# Fitting a nanobody to an acyl-CoA dehydrogenase family protein

The surface covered by this nanobody was a largely helical patch on an acyl-CoA dehydrogenase family protein from Actinomadura madurae. It set nonpolar side chains beside positively charged arginines, with a loop close by.

Target sequence: MGGCADSVAALWQDEGRWFVADVPAATVTVVPGHDLAGQPRDDVQVDLAALRGVPVAEPVRREYLLRGALARAVQSTGALEQAVELSISHTSQRHQFGRPIAKFQAVQQLVADAACESALARAATDAAVAALVRGTDTLDELELRIAIARSVTGHAISVVVRNAHQVHGAIGTTLEHPLHEVTLPALAWRAEFGSLDHWDQRLTDLLIGAGGRAWQLGVPLR

Starting nanobody sequence: QVQLVESGGGLVQAGGSLRLSCTASGRDLNIFVMAWFRQAPGKEREFLATVLWDSGGTYYMDSVKGRFTISRDKGKNTVYLQMDSLKPEDTAVYYCTAELSSSPGGEYWGQGTQVTVSS

Here is the predicted structure of the unmutated complex.
């Protein structure tokens, strides 16, 4: 974020070098839109050829990419929570063999596993947001929190998307049922600002570099 | 052990079309979702489109929506990417990915196929 309420920060790559510019809001095309959960989200379009950027120091570029990575984890977590809500509603309303499918133990297990993964993603993501807001972490400490959030959220996406679509069946992709509009963008967001493989590897590298302190599973990192 | 093999890449004139294929093979192949990515030289890998295997539900990035179409043939374990109105900016290595129902968090990647769009 720039220091001016009327500007947008842009980061781009040109010929192998990274550049940043504060772009006046008056030169930006805003396209009204919604995310796939139906919530308002505006798109911002900028003509890169008209910009005059400055080269980016590596710590500034790194922090920008980390904030983008966390933002996608936050979006994904919201989508996972919505997918769980839709699954609970659907399984309570859909009947087979004279009862709601929520009464079958296999369906209960699929929904419970999805809810658990969604809760883990929320916990990890909230912890990273809290660390960012508090502002007392080094960049390396913040990156560790974000790597945890991205790794946990990325694996949660696989479980929640799979289980939600399994309990919905084919109906989850129709116009009358918005499930795929919630779940499929999370797959795309998981690939932005680093893939799941990237963040899993980065988390491993950071833990090895920390001398094994995080081998004490169940002890939260700061 | 799942293998993904892309094919159909090549050189094409701007405005042209190309159809990529990616065939999955392996033991206990229970595909949940397949997707296409691309990576241009010096750029990050970019998600393009995905398709749910059973229902056929799709999602596209805005940059390719309306020009690219993802589809699948369940009998052949094959996903396709039909690319129309190609631009030089579409030049990249294209990768397919798959996630299986039985392997949460486990993505499989192909080795990629080159697409080059000339002016």
């Amino acid at each position: 974020m720039g220091g001016c309420a009327d500007s947008v920060a842009a980061l781009w790559q040109d010929e192998g070098r990274w550049f940043v510019a504060d772009v006046p809001a008056a030169t930006v095309t805003v396209v009204p839109g919604h995310d796939l959960a139906g919530q308002p989200r505006d798109d911002v379009q900028v003509d890169l050829a008209a910009l005059r950027g400055v080269p980016v120091a590596e710590p500034v570029r790194r922090e920008y990419l980390l904030r983008g990575a966390l933002a996608r984890a936050v979006q994904s977590t919201g989508a996972l929570e919505q997918a769980v809500e839709l699954s609970i509603s659907h399984t309570s309303q859909r009947h087979q063999f004279g009862r709601p499918i929520a009464k079958f133990q296999a369906v209960q297990q699929l929904v419970a596993d999805a809810a658990c993964e969604s809760a883990l993603a929320r916990a990890a993501t909230d912890a990273a947001v809290a660390a960012l807001v508090r502002g007392t972490d080094t960049l390396d400490e913040l990156e560790l929190r974000i790597a945890i959030a991205r790794s946990v959220t990325g694996h949660a996406i696989s479980v929640v998307v799979r289980n939600a679509h399994q309990v919905h069946g084919a109906i989850g992709t129709t116009l009358e049922h918005p499930l795929h509009e919630v779940t499929l963008p999370a797959l795309a967001w998981r690939a932005e600002f680093g893939s799941l493989d990237h963040w899993d590897q980065r988390l491993t590298d950071l833990l090895i570099g920390a001398g094994g302190r995080a081998w004490q599973l169940g002890v939260p990192l700061r | 052990q799942v293998q993904l093999v892309e094919s159909g890449g090549g050189l094409v004139q701007a405005g042209g079309s190309l159809r990529l294929s990616c065939t999955a093979s392996g033991r206990d192949l229970n595909i949940f979702v397949m997707a296409w990515f691309r990576q241009a030289p010096g750029k990050e890998r970019e998600f393009l489109a995905t398709v749910l295997w059973d229902s056929g539900g799709t999602y596209y990035m805005d940059s390719v929506k309306g020009r690219f179409t993802i589809s699948r043939d369940k009998g052949k374990n094959t996903v396709y990417l039909q690319m129309d109105s190609l631009k030089p900016e579409d030049t990249a290595v294209y990768y397919c990915t798959a996630e299986l129902s039985s392997s949460p968090g486990g993505e499989y990647w192909g080795q990629g196929t080159q697409v080059t769009v000339s002016s």

All structures and effects on binding described here were computed by a predictive model, not measured.

In the starting complex, the binder's first antigen-binding loop, CDR1, placed Phe32 against target Val161 and Arg162. CDR2 covered target Leu184 and its surroundings, while framework residues Phe37 and Phe47 rested on target Ala191 and Ala188, respectively. From CDR3, Glu99 and Glu107 formed salt bridges with target Arg190. Each step modified the best design so far, called the template, and was judged against it.

## Step 1: Ser101 to Phe

The Ser101 to Phe variant was predicted to be better able to bind the target. In CDR3, serine had made a backbone hydrogen bond to target Arg162, whereas phenylalanine lay against both Arg162 and Gln166. Binder Leu52 also gained contact with target His180, although binder Glu99 and Gly105 lost hydrogen bonds to target Ser158. Arginine and glutamine offer methylene groups and flat ends on which a ring can rest, and this packing probably outweighed the losses. The variant became the template.

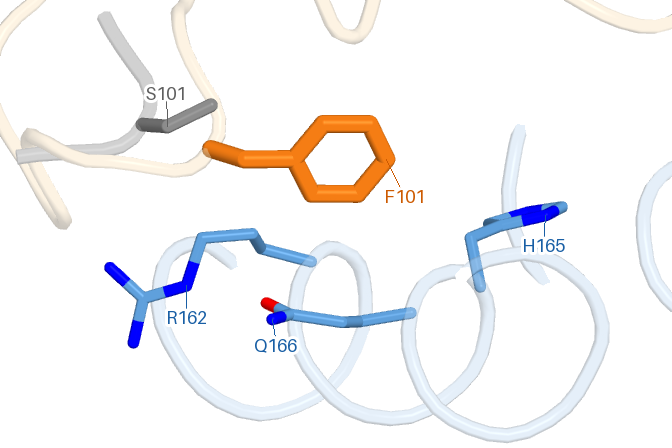
Ser101 to Phe is shown beside target Arg162, His165 and Gln166, with the old side chain gray, the new one orange and target residues blue. Throughout, dashed lines are the polar contacts of just the one model drawn; the discussion ignores those that don't recur across predictions.

## Step 2: Leu100 to Phe and Phe101 to Leu

If Leu100 to Phe and Phe101 to Leu were introduced together, binding was expected to weaken greatly. The exchange moved the ring from its place on target Arg162 and Gln166 to a CDR3 position that had only grazed Arg162. The variant could not be placed reliably on the target, so its contacts were unknown, and the template was kept.

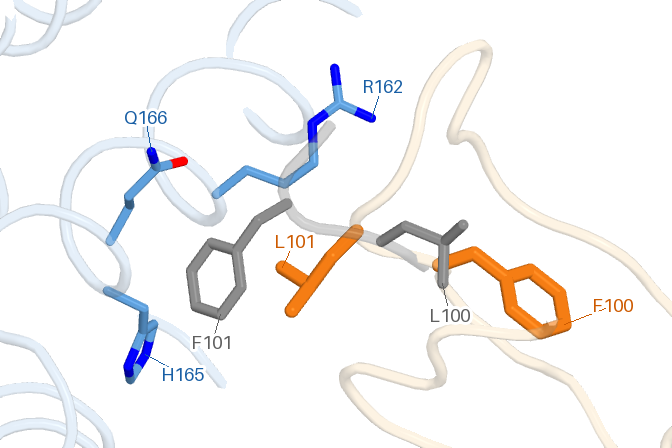
Leu100 to Phe and Phe101 to Leu are shown with target Arg162, His165 and Gln166.

## Step 3: Leu52 to Lys

When Leu52 to Lys was introduced into the template, predicted binding was sharply weakened. This CDR2 leucine had nestled among target His165, His180 and Leu184. No dependable complex emerged with lysine, plausibly because its charge would be costly to bury there. Leucine was retained.

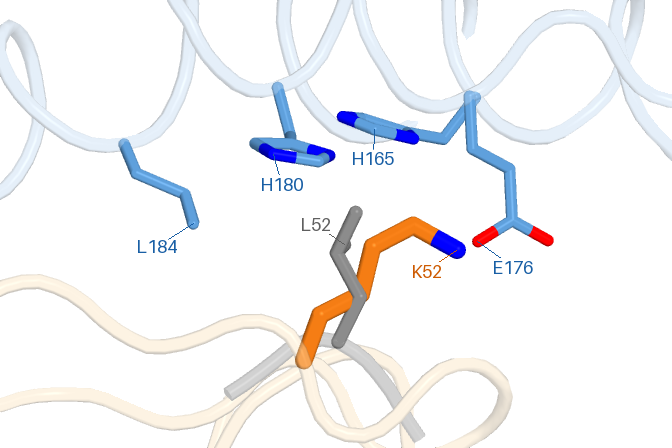
Leu52 to Lys is shown with target His165, Glu176, His180 and Leu184.

## Step 4: Tyr59 to Arg and Phe101 to Leu

Tyr59 to Arg with Phe101 to Leu appeared to impair modelled binding severely. In CDR2, Tyr59 had covered target Leu184, Pro185 and Ala188, a nonpolar patch unlikely to welcome arginine. The ring against target Arg162 and Gln166 was removed too, so neither substitution could be blamed alone. The variant had no clear binding position and was discarded.

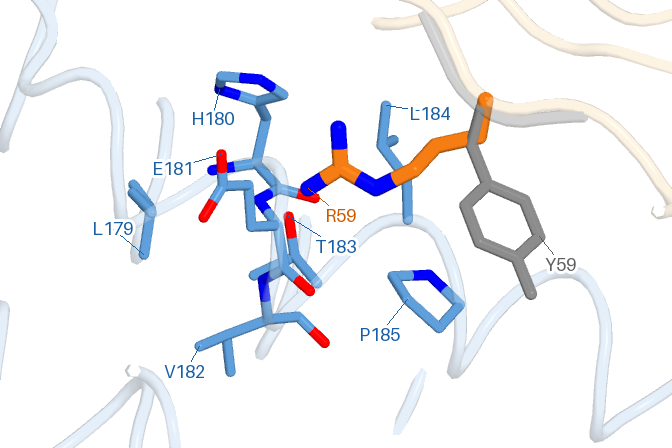
Tyr59 to Arg, laid onto the earlier design's pose, is shown with target Leu179 through Pro185.

## Step 5: Phe101 to Trp and Glu107 to Leu

The variant carrying Phe101 to Trp and Glu107 to Leu was computed to bind better. Tryptophan kept the contacts with target Arg162 and Gln166, and its larger ring also reached His165. Binder Leu107 gave up the salt bridge to target Arg190 without finding a lasting partner, and binder Val33 lost a contact with target Leu187. Broader aromatic packing was a plausible source of the gain, but the substitutions were not tested separately. Both were carried forward.

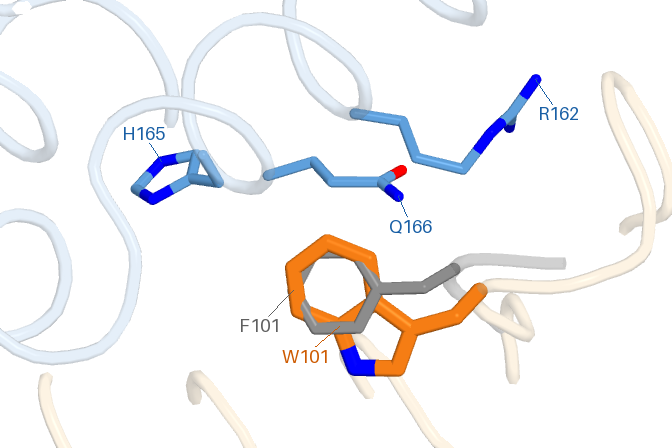
Phe101 to Trp is shown with target Arg162, His165 and Gln166.

## Step 6: Thr50 to Ile and Ser55 to Gly

If Thr50 to Ile and Ser55 to Gly were made in CDR2, binding was expected to improve. Threonine had touched target Leu184, while isoleucine, similarly branched but larger and nonpolar, reached Leu187 as well. Binder Val33 also regained its contact with that leucine. Binder Ser55 had lacked a consistent partner, and glycine only brushed target Thr173 and Leu175. Better hydrophobic packing, greater backbone freedom or both may have helped. The pair entered the template.

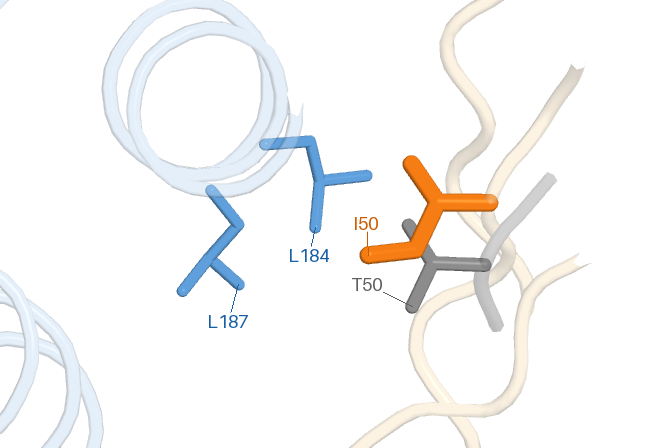
Thr50 to Ile is shown with target Leu184 and Leu187.

## Step 7: Phe32 to Leu and Tyr59 to Lys

When Phe32 to Leu and Tyr59 to Lys were introduced, computed binding fell steeply. In the template, Phe32 lay on target Val161 and His165, and Tyr59 on target Leu184, Pro185 and Ala188. Losing both rings may have removed too much packing, although there was no trustworthy complex to inspect. Neither substitution was kept.

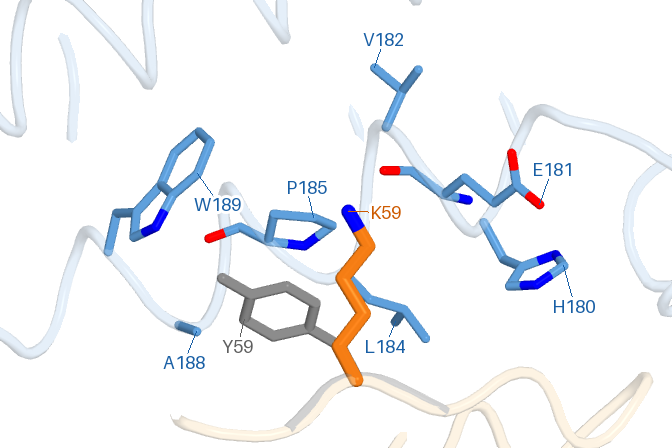
Tyr59 to Lys, laid onto the earlier design's pose, is shown with target Leu184, Pro185, Ala188 and Trp189.

## Step 8: Tyr59 to Gly and Trp101 to Phe

Tyr59 to Gly with Trp101 to Phe appeared to weaken predicted binding greatly. The nanobody adopted a different pose. Its residue 59 left the patch around target Leu184 and merely skimmed Ile208, while its residue 101 exchanged target Arg162, His165 and Gln166 for Leu120 and Val152. Since Phe101 had suited the original site earlier, loss of the tyrosine was the likelier cause. The template stood.

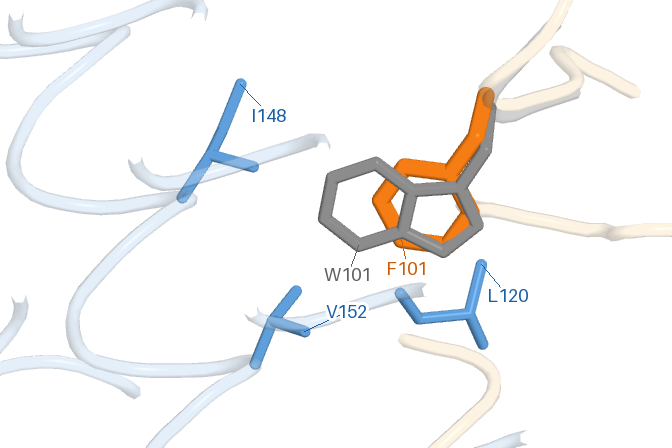
Trp101 to Phe, with the old binder laid onto the new pose, is shown beside target Leu120, Ile148 and Val152.

## Step 9: Asp54 to Gln and Pro104 to Asp

The variant with Asp54 to Gln and Pro104 to Asp was predicted to be far less able to bind. In CDR2, glutamine preserved the contact with target Thr173. In CDR3, proline had pressed against target Arg162, which aspartate scarcely reached despite its opposite charge. Loss of proline's packing or rigidity may have been responsible, and the pair was rejected.

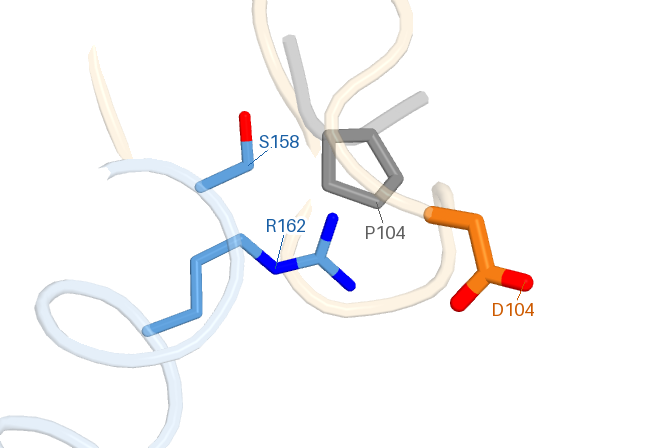
Pro104 to Asp is shown with target Ser158 and Arg162.

## Step 10: Gly55 to Asn and Gly57 to Ile

If Gly55 to Asn and Gly57 to Ile were introduced, much weaker binding was expected. Asparagine lost glycine's faint contact with target Thr173 and Leu175. Isoleucine settled against target Leu175 and His180, previously only grazed, but binder Val33 lost contact with target Leu187. Added bulk in CDR2 may have disturbed the fit nearby. Both glycines stayed.

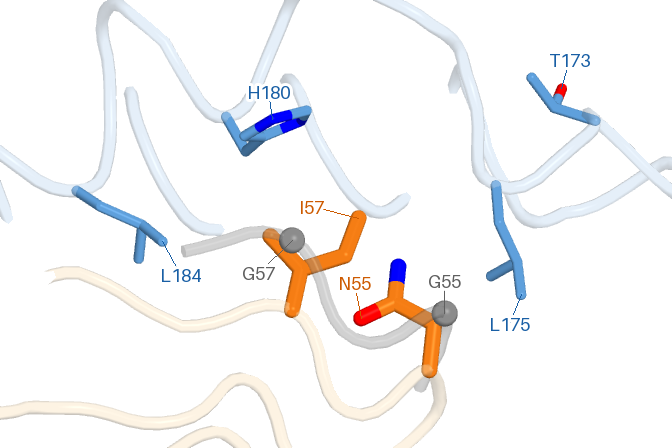
Gly55 to Asn and Gly57 to Ile are shown with target Thr173, Leu175, His180 and Leu184.

## Step 11: Tyr59 to Met and Glu99 to Gln

When Tyr59 to Met and Glu99 to Gln were introduced, modelled binding was greatly reduced. Methionine replaced the ring on target Leu184, Pro185 and Ala188 with a flexible chain, and neutral glutamine could not reproduce the salt bridge to target Arg190. Either loss could have mattered, as the variant's placement was uncertain. The template was unchanged.

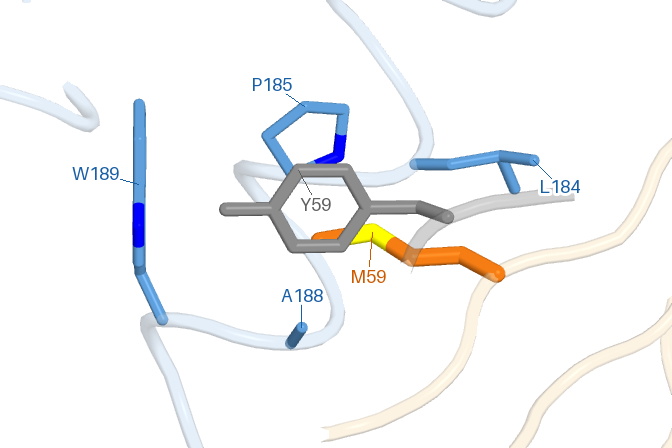
Tyr59 to Met is shown with target Leu184, Pro185, Ala188 and Trp189.

## Step 12: Phe32 to Tyr

Phe32 to Tyr appeared to impair predicted binding severely. The CDR1 ring still met target Val161 but no longer His165, and neighbouring binder Val33 lost its hold on target Leu187. Tyrosine adds only a hydroxyl, which suggested a site with little tolerance for extra size or polarity. Phenylalanine was retained.

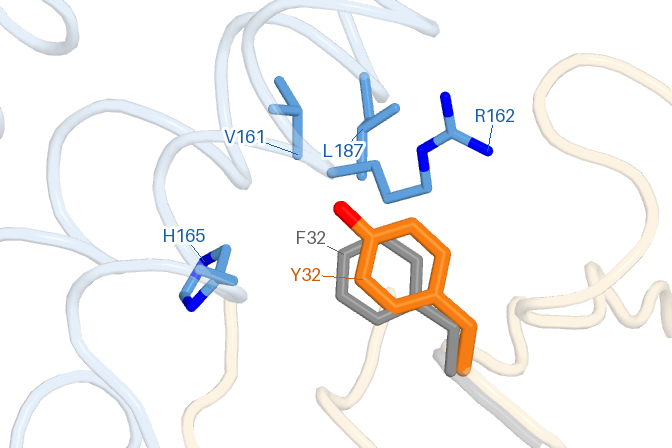
Phe32 to Tyr is shown with target Val161, Arg162, His165 and Leu187.

## Step 13: Phe32 to Ile and Gly105 to Phe

The variant combining Phe32 to Ile and Gly105 to Phe was computed to bind far less well. It removed the ring from target Val161 and His165 and added bulk where the template's CDR3 made a backbone hydrogen bond to target Ser158. Lost packing and crowding were both possible, but no reliable structure distinguished them. The variant was set aside.

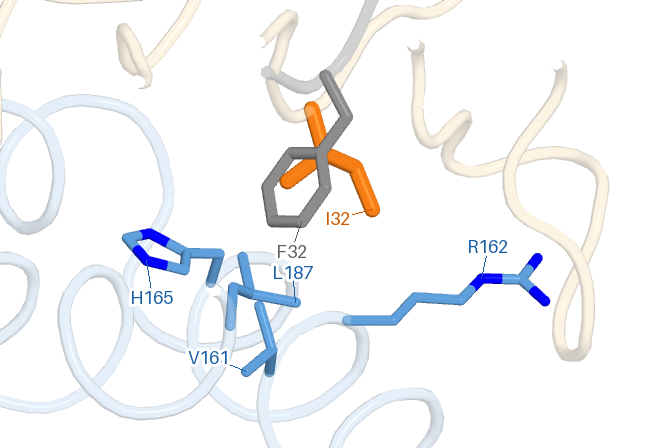
Phe32 to Ile is shown with target Val161, Arg162, His165 and Leu187.

## Step 14: Tyr59 to Met and Trp101 to Glu

If Tyr59 to Met and Trp101 to Glu were introduced, binding was expected to drop sharply. The binder lost its rings against the target's Leu184 patch and against Arg162, His165 and Gln166, and no convincing arrangement was found. Any attraction between glutamate and target Arg162 apparently could not compensate. The template was kept.

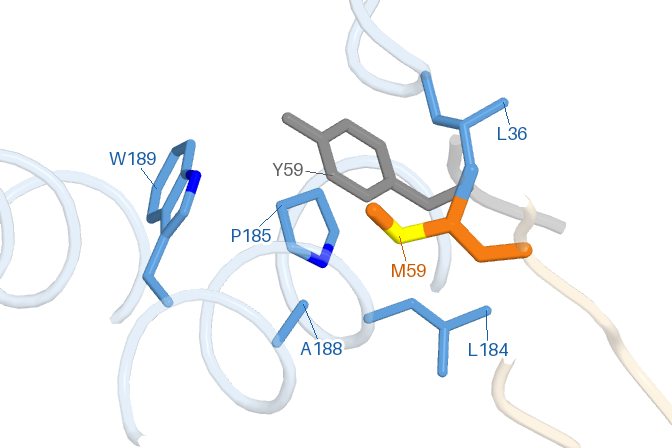
Tyr59 to Met is shown with target Leu36, Leu184, Pro185, Ala188 and Trp189.

## Step 15: Gly57 to Trp and Thr58 to Leu

When Gly57 to Trp and Thr58 to Leu were made in CDR2, predicted binding was much weakened. Where glycine had made only glancing contact, tryptophan leaned on target Thr173 and His180 and hydrogen-bonded to the Thr173 backbone. Leucine, like threonine before it, hardly touched target Leu184. These contacts did not explain the decline, and neither substitution was adopted.

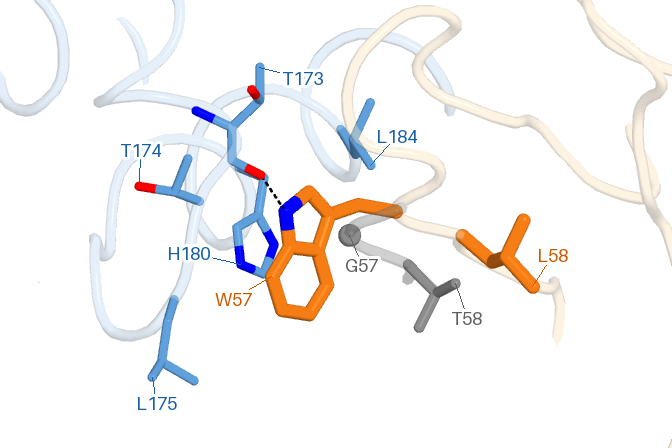
Gly57 to Trp and Thr58 to Leu are shown with target Thr173, Leu175, His180 and Leu184.

## Step 16: Tyr59 to Leu and Gly105 to Val

Tyr59 to Leu with Gly105 to Val appeared to impair computed binding greatly. Leucine held target Leu184 and Pro185 but missed Ala188. Valine traded the backbone hydrogen bond to target Ser158 for contact with His155. Binder Glu99 gained a hydrogen bond to target Ser158, while binder Pro104 lost its packing against target Arg162, suggesting that CDR3 had shifted. The variant was not retained.

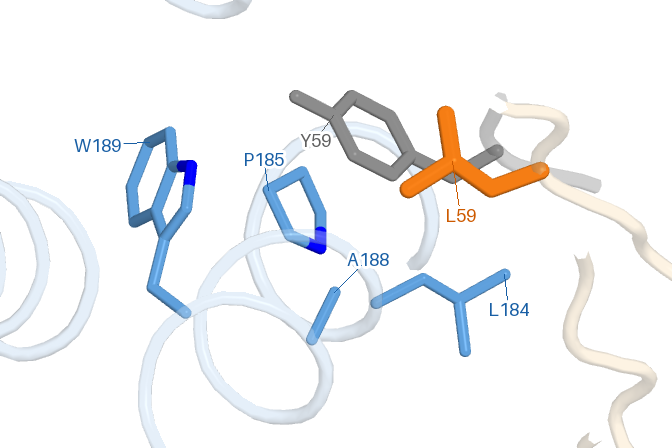
Tyr59 to Leu is shown with target Leu184, Pro185, Ala188 and Trp189.

## The resulting design

The best design was the template established in step 6, which differed from the start by Thr50 to Ile, Ser55 to Gly, Ser101 to Trp and Glu107 to Leu. It was predicted to bind far better than the starting nanobody, and its interface was modelled with confidence.

Final nanobody sequence: QVQLVESGGGLVQAGGSLRLSCTASGRDLNIFVMAWFRQAPGKEREFLAIVLWDGGGTYYMDSVKGRFTISRDKGKNTVYLQMDSLKPEDTAVYYCTAELWSSPGGLYWGQGTQVTVSS

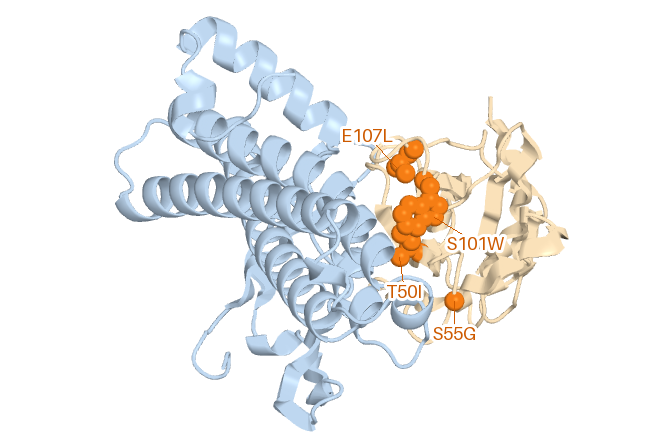
The final complex is shown with the target pale blue, the binder pale orange and the side chains that differ from the start as orange spheres.

## What this target wanted from a binder

The predictions favored an aromatic ring at binder position 101 against target Arg162 and Gln166, with tryptophan extending to His165. They also favored phenylalanine at binder position 32, beside target Val161 and His165, and leucine at 52, against target His165 and Leu184. Single substitutions supported the importance of these positions.

Evidence elsewhere came from paired substitutions and was less certain. The favored binder set nonpolar Ile50 on target Leu184 and Leu187, and Tyr59 across target Leu184, Pro185 and Ala188. Every variant lacking that tyrosine was predicted to bind far worse. Its CDR3 kept the negative charge of Glu99 at target Arg190, Pro104 against target Arg162 and small Gly105 beside target Ser158, whereas the salt bridge from binder Glu107 seemed dispensable.

The predictions argued against placing charges at the binder's packing positions, adding a hydroxyl to its Phe32 or enlarging its glycines at 55, 57 and 105, even where a larger side chain made new contacts.